The target was a bacterial DUF551 domain-containing protein: MTDLNKEREAFERLPLAELAIKSEYVYYNEETNSYWPNEDFCPSDAPETMNFAWEAWQEKAKAQTVPTWISVKDEEPPTDTMVLICWSDAPDVTPEQDYMTIDEDLNSVWANYQNDPPSHWMHFHSVPNVSGAEQ

The starting binder was a nanobody (VHH): QVQLQESGGGLVQAGGSLRLSCAASGNTFNIAGMGWYRQAPGKEREFVAGIVFGRPIYADSVKGRFTISRDNAKNTVYLQMNSLKPEDTAVYYCAAWAADFLTTYWGQGTQVTVSS

This is the structural model for those sequences.
């Protein structure tokens, strides 16, 4: 599990984030895990822009930690999106890829494993921004 | 891609003034701010002044002496530097901060030298 406080400290060291906080445009709200405007001084775009970047930062940090399988029982994957899949009762099987789709009866089904549905899935992550360098 | 072109540096005596300019060109639509950093020999680059989301911000060391402004029609920021001190001697870099918070575009730098 990524330490949220460490990730927030790293995010707030980004040049634009540091400036927005030091100028008192925004403050961090721990209850919502988001940046809120300081009423009298906030440019209208600052909180929305900063929260979009903060969400993207957190998604990148999750991709760099030990990956965690999501149980299909807990959360279904987005439809028509290629994901990694596995079977918890067959841990020696190499993870495969599939996508969940909607059939003619409006049921969610796995495209290639309708009769042996996986128990868990994991996102494929986006290709990194070129300016973000490879790792 | 954004390109930054600086001008206005030079040699000036202590107590004097200089005005730096930085013109941005290319795809400037997603720029959330522009400003200036400086780097003296043997030191880390430090923030000087910026216009961020339309509001000026100054480092404590330059407040009251430096003024930043922007001409939005020209995509140009200016740094008016008054009451210059020898410790202001540095290479001054223009910076543009993208709204994604991740990308900073840099100019080539312009030398400012303040003689005692």
């Amino acid at each position: 599990m990524t330490d949220l406080n460490k990730e927030r400290e790293a995010f707030e060291r980004l040049p634009l984030a540091e400036l927005a906080i030091k100028s008192e445009y925004v403050y961090y709200n721990e209850e919502t895990n988001s940046y809120w405007p300081n009423e009298d001084f906030c440019p209208s775009d600052a909180p929305e822009t900063m929260n979009f970047a903060w969400e993207a930062w957190q998604e990148k940090a999750k991709a760099q930690t030990v990956p965690t399988w999501i149980s299909v029982k807990d959360e279904e994957p987005p439809t028509d999106t290629m994901v990694l899949i596995c079977w918890s009762d067959a841990p020696d099987v190499t993870p495969e890829q599939d996508y969940m789709t909607i059939d003619e009866d409006l049921n969610s089904v796995w495209a290639n494993y309708q009769n042996d549905p996986p128990s868990h899935w994991m996102h494929f992550h986006s290709v990194p921004n070129v300016s973000g360098a490879e790792q | 891609q954004v390109q930054l072109q600086e001008s206005g540096g030079g040699l000036v005596q202590a107590g004097g003034s200089l005005r730096l300019s930085c013109a941005a060109s290319g795809n400037t639509f997603n720029i959330a701010g522009m400003g200036w950093y400086r780097q003296a020999p043997g030191k880390e680059r430090e923030f000087v002044a910026g216009i961020v989301f339309g509001r000026p911000i100054y480092a404590d060391s330059v407040k009251g002496r430096f003024t930043i402004s922007r001409d939005n029609a020209k995509n140009t920021v200016y740094l008016q530097m008054n009451s210059l001190k020898p410790e202001d001697t540095a290479v001054y870099y223009c910076a543009a901060w993208a709204a994604d918070f991740l990308t900073t575009y840099w100019g080539q730098g312009t030398q400012v030298t303040v003689s005692s």

The site was a largely helical, hydrophobic surface. The nanobody's CDR2 lay against target Leu16, Leu19, Tyr25, Phe41 and Pro43, while CDR3 shared the two leucines and reached target Thr49, Met50 and Ala53. Residues are numbered sequentially along each chain, not by an antibody scheme, and all mutations were in the nanobody. Every structure and binding effect described here was computed, not measured.

With Phe53 to Tyr and Arg55 to Thr in place in round 1, the binder was predicted to underperform the current lead, then the starting design. Phe53 had sat among target Leu16, Tyr25, Pro43, Ala46 and Thr49, and Arg55 had made a backbone hydrogen bond to target Tyr25. The variant could not be placed reliably, leaving the cause open.

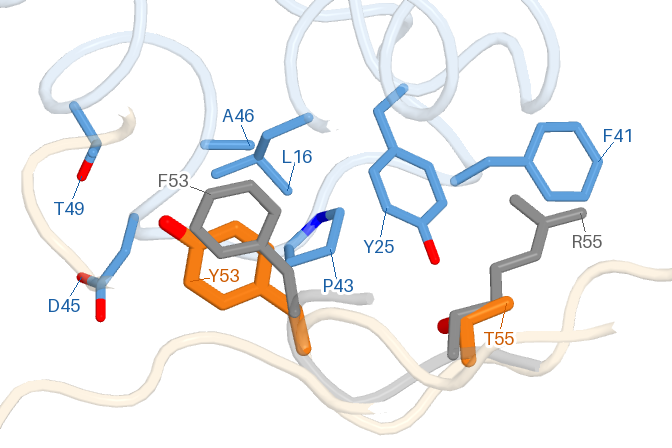
Phe53 to Tyr and Arg55 to Thr are overlaid on the earlier pose near target Leu16, Tyr25 and Phe41, with old side chains gray, new ones orange and target residues blue. These views use one predicted model apiece and draw its polar contacts as dashes; the text counts only contacts that most of the models share.

Round 2 combined Ala32 to Trp in CDR1 with Ala98 to Ser in CDR3, and binding was expected to decrease. Both alanines had only grazed target Leu16. The much larger tryptophan may have crowded the interface, but there was no dependable pose to check.

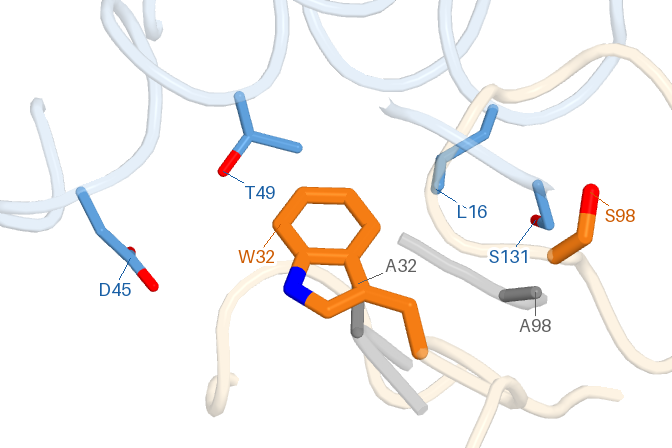
Ala32 to Trp and Ala98 to Ser are shown with target Leu16, Asp45 and Thr49.

For Phe53 to Ile with Asp100 to Ser, in round 3, the computed outcome was a loss. Asp100 had scarcely met target Ala53, so the well-packed Phe53 seemed the likelier thing to miss. The variant's position on the target was uncertain.

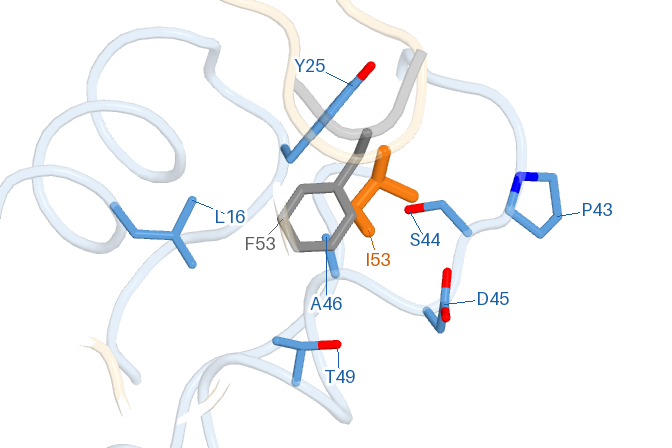
Phe53 to Ile is shown with target Leu16, Tyr25, Pro43 and Thr49.

Round 4 evaluated Phe53 to Met and Leu102 to Val, giving a binder predicted to be looser than the current lead. Methionine lacks the flat ring, and valine shortens a CDR3 side chain that had reached target Leu14 and Trp57. Either could have reduced packing, though the model settled on no clear arrangement.

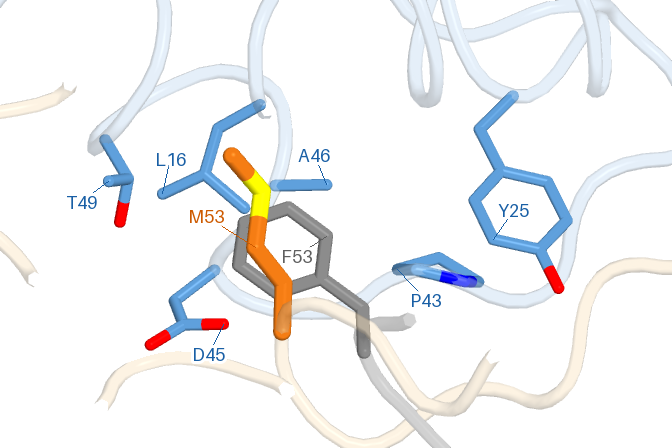
Phe53 to Met is shown with target Leu16, Tyr25 and Ala46.

Round 5 changed Val52 to Ile and Trp97 to Phe, and the predicted result was an improvement. Position 52, in CDR2, kept target Leu19 and traded packing on Tyr25 for Leu16. Phe97, in CDR3, held both leucines and added target Pro15, which nanobody Thr104 now reached too. Better nonpolar fit around this helix plausibly outweighed the loss of Arg55's hydrogen bond. Both mutations were carried forward.

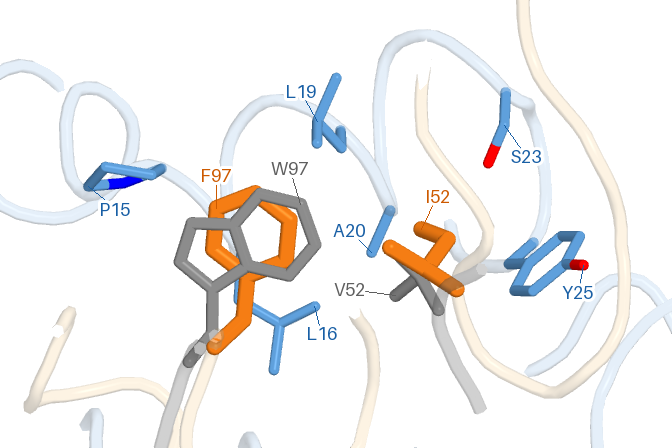
Val52 to Ile and Trp97 to Phe are shown with target Pro15, Leu16, Leu19 and Tyr25.

With Phe97 to Trp and Leu102 to Phe in round 6, the modelled binder roughly matched the current lead. Phe102 spread across target Leu14, Ala53, Ala56 and Trp57, but nanobody positions 97 and 104 both lost target Pro15. These effects may have cancelled, and the lead stood.

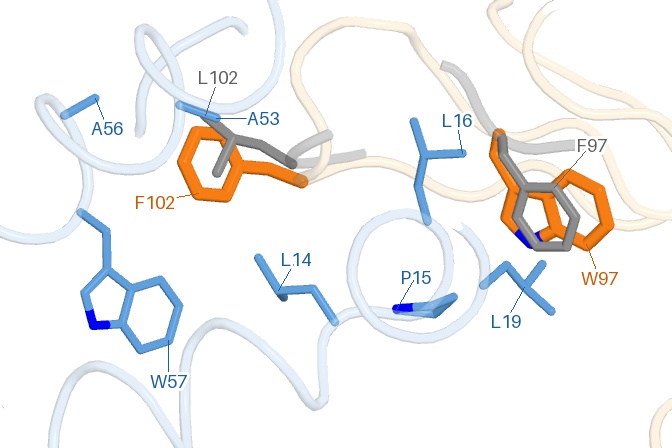
Leu102 to Phe and Phe97 to Trp are shown with target Leu14, Pro15, Leu19 and Trp57.

Once Ala98 to Gly and Asp100 to Asn were introduced in round 7, binding was expected to fall. Both positions stayed peripheral, before and after. Elsewhere, Leu102 lost target Ala53 and Thr104 lost target Pro15, while Phe53, Arg55 and Phe101 gained contacts. Added flexibility or lost charge may have shifted CDR3, but the contacts gave no clear explanation.

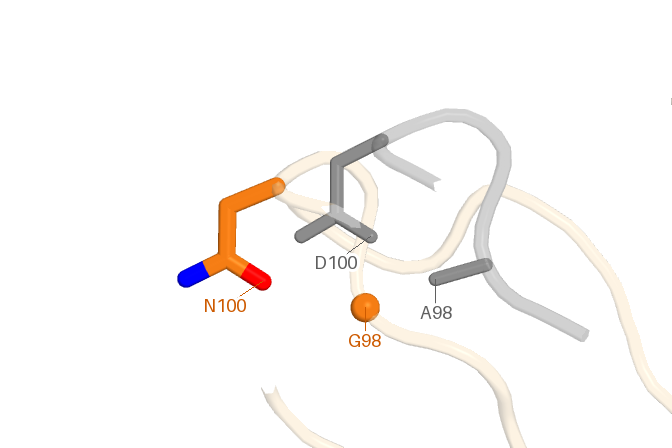
Asp100 to Asn and Ala98 to Gly are shown, with no target residue near enough to draw.

The predicted outcome of round 8, Ala98 to Gly with Leu102 to Phe, was a wash, and neither was kept. Gly98 still only brushed target Leu16, while Phe102 again covered target Leu14, Ala53, Ala56 and Trp57. Either the glycine was harmless, pointing to Asn100 in round 7, or the larger ring compensated for it.

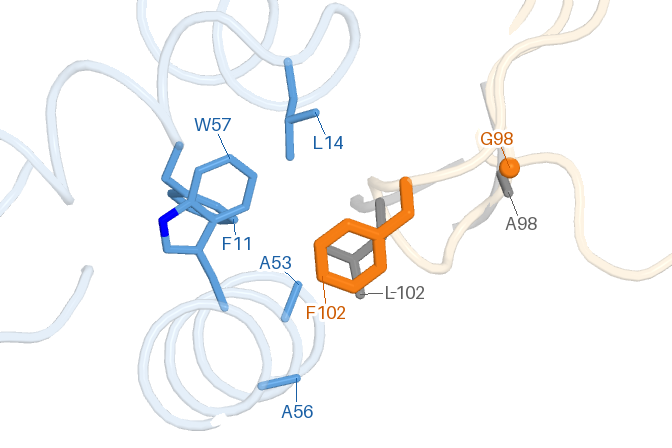
Leu102 to Phe and Ala98 to Gly are shown with target Leu14, Ala53 and Trp57.

Round 9 tested Asp100 to His and Thr104 to Met, and the binder was modelled as far looser. Asp100 had lain lightly against target Thr49 and Ala53, and Thr104 against target Pro15. Both replacements are larger and might have obstructed CDR3, but no trustworthy pose emerged.

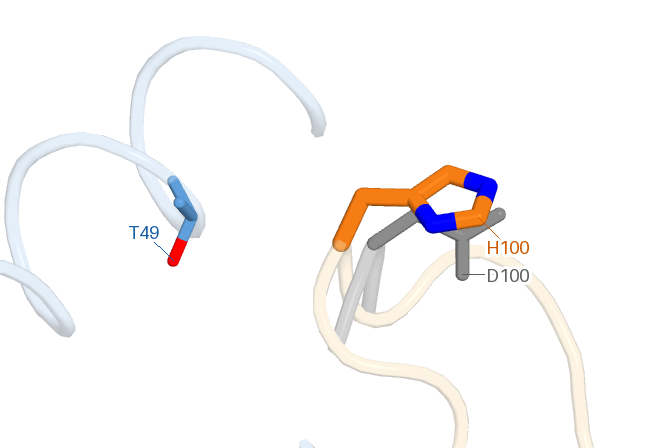
Asp100 to His is overlaid on the earlier pose beside target Thr49.

Round 10 made two CDR2 changes, Arg55 to Tyr and Ile57 to Val, and predicted binding improved. Where arginine had rested on target Tyr25 and Phe41, tyrosine rested on Phe41 and Pro43, an aromatic and a proline that make natural partners for a ring. Val57 kept the contact with target Ser23. Tyr55 was the likelier contributor, though it was not isolated, and the pair entered the lead.

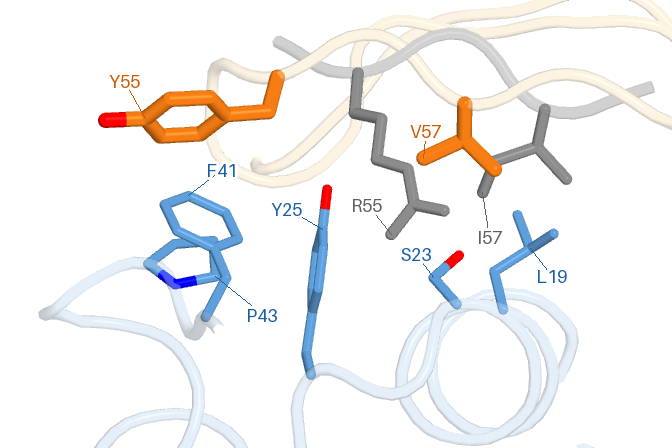
Arg55 to Tyr and Ile57 to Val are shown with target Ser23, Tyr25, Phe41 and Pro43.

With Phe101 to Asp and Tyr105 to Phe in round 11, the binder was predicted to outperform the current lead. Phe101 had packed against target Phe11, Leu16, Ala17, Thr49, Met50 and Ala53, whereas Asp101 hardly touched the target. Position 105 made no steady contact in either form.

CDR3 appeared to rearrange. Leu102 left target Trp57 and now sat against Phe11, Leu14, Leu16, Ala17 and Ala53, much of the ring's former place, while Asp100 gained target Phe52. Ile52 lost a backbone hydrogen bond to target Tyr25. An aspartate that favors solvent may have let the leucine settle into the hydrophobic patch. Both mutations were carried forward.

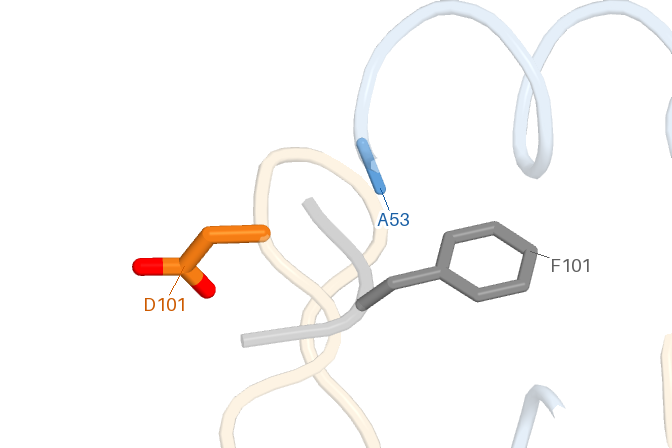
Phe101 to Asp is shown near target Ala53, with the old binder overlaid on the new pose.

After Ala32 to Gly and Phe53 to Val in round 12, binding was expected to drop sharply. Ala32 had been marginal, but Phe53 had spanned target Leu16, Tyr25, Pro43, Asp45, Ala46 and Thr49. Valine was probably too small to fill that space, although the variant's placement was unresolved.

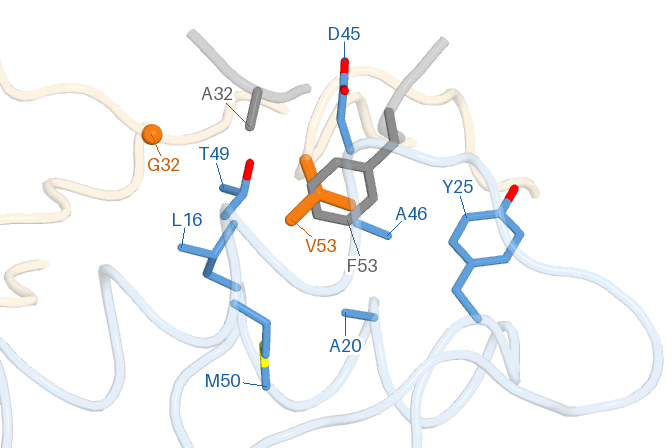
Phe53 to Val and Ala32 to Gly are shown with target Leu16, Tyr25, Ala46 and Thr49.

For Phe53 to Tyr with Leu102 to His, in round 13, the computed outcome was a large loss. Tyr53 kept all the phenylalanine's partners, while His102 lost target Phe11 and Leu14 and picked up Met50. A polar imidazole probably suited this greasy patch poorly, though burying the tyrosine hydroxyl may also have carried a cost.

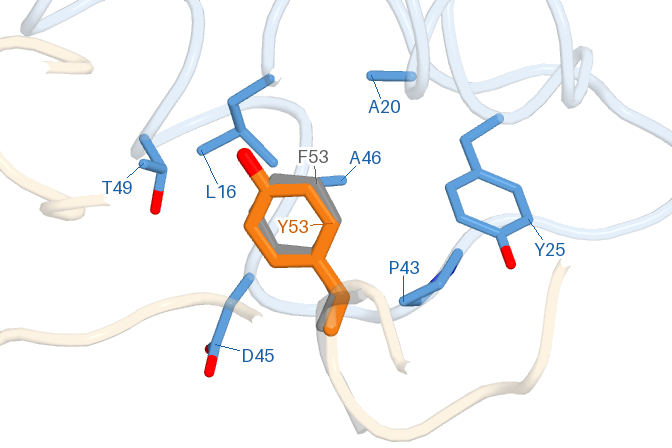
Phe53 to Tyr is shown with target Leu16, Tyr25, Pro43 and Asp45.

Round 14 evaluated Ile52 to Leu and Phe97 to Tyr, giving a binder predicted to be about as tight as the current lead, which stayed. Leu52 kept target Leu16 and Leu19. Tyr97 held target Pro15 and Leu16 but lost Leu19, and Leu102 slipped off target Leu14 and Leu16. These conservative swaps seemed tolerable despite the thinner contacts.

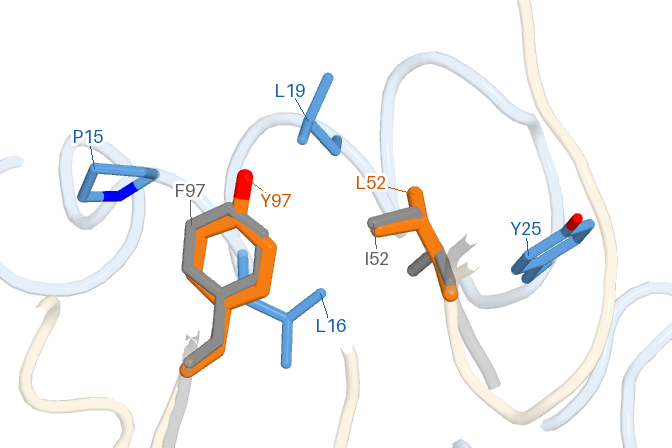
Ile52 to Leu and Phe97 to Tyr are shown with target Pro15, Leu16 and Leu19.

Round 15 changed Tyr55 to Ile and Leu102 to Glu, and the predicted result was a steep decline. The pair removed the ring from target Phe41 and Pro43 and put a charge where leucine had met target Phe11, Leu14 and Leu16. Burying a carboxylate there would be costly, but without a credible pose this remained an inference.

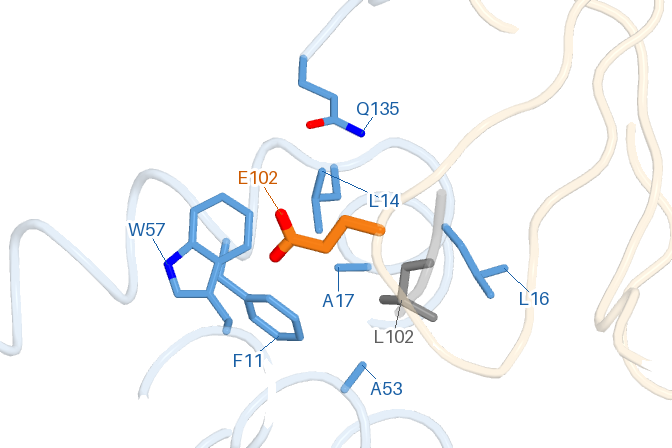
Leu102 to Glu is overlaid on the earlier pose among target Phe11, Leu14, Leu16 and Ala53.

With Phe97 to Trp and Asp101 to Phe in round 16, the binder was predicted to fall far short of the current lead. Trp97 kept target Pro15, Leu16 and Leu19, and Phe101 recovered its broad contacts. However, nanobody Phe53 lost target Leu16 and Asp45, and Asp100 lost target Phe52. The two bulkier residues may have disturbed their neighbors' seating, so extra contact at one position was a poor guide to the whole.

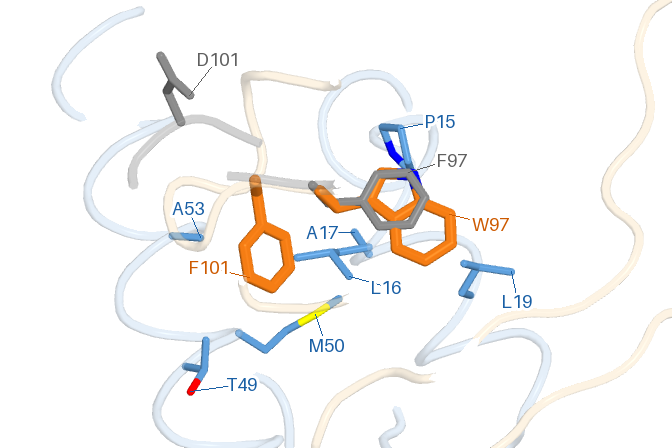
Asp101 to Phe and Phe97 to Trp are shown with target Pro15, Leu16 and Met50, with the old binder overlaid on the new pose.

Once Ile52 to Val and Ala99 to Ser were made in round 17, binding was expected to stay about level, and the lead was unchanged. Val52 kept target Leu19 and exchanged Leu16 for Tyr25. Ser99 skimmed target Thr49 as alanine had, and Asp100 lost target Phe52. The tolerance of valine hinted that Phe97 had mattered more in round 5.

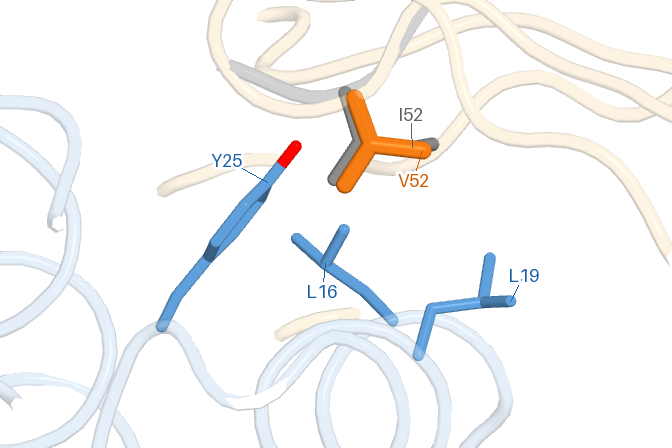
Ile52 to Val is shown with target Leu16, Leu19 and Tyr25.

The best design overall came from round 11 and carried Val52 to Ile, Arg55 to Tyr, Ile57 to Val, Trp97 to Phe, Phe101 to Asp and Tyr105 to Phe. It was predicted to bind far better than the start, with moderate confidence in the modelled interface.

Its sequence was: QVQLQESGGGLVQAGGSLRLSCAASGNTFNIAGMGWYRQAPGKEREFVAGIIFGYPVYADSVKGRFTISRDNAKNTVYLQMNSLKPEDTAVYYCAAFAADDLTTFWGQGTQVTVSS

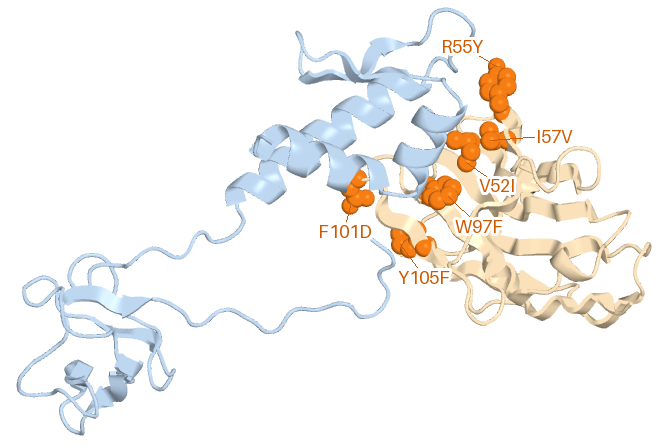
The final complex is shown with the target pale blue, the binder pale orange and the side chains that differ from the start as orange spheres.

The predictions favored a mostly hydrophobic interface carried by CDR2 and CDR3, supported by framework Phe47 on target Leu19. In CDR2, they favored phenylalanine at 53, between target Leu16, Tyr25 and Pro43, and tyrosine at 55, on target Phe41 and Pro43. Position 52 accepted isoleucine, leucine or valine against target Leu19. In CDR3, they favored phenylalanine at 97, or possibly tyrosine, over target Pro15 and Leu16, and leucine at 102 in the patch around target Phe11 and Leu14. Asp101 stayed largely clear of the target, with Asp100 on target Phe52 and Thr104 on target Pro15.

The predictions argued against replacing Phe53 or Asp100, putting a polar or charged side chain at 102, or restoring the bulky Trp97 and Phe101 together. Because mutations always came in pairs, each single-position preference remained an inference.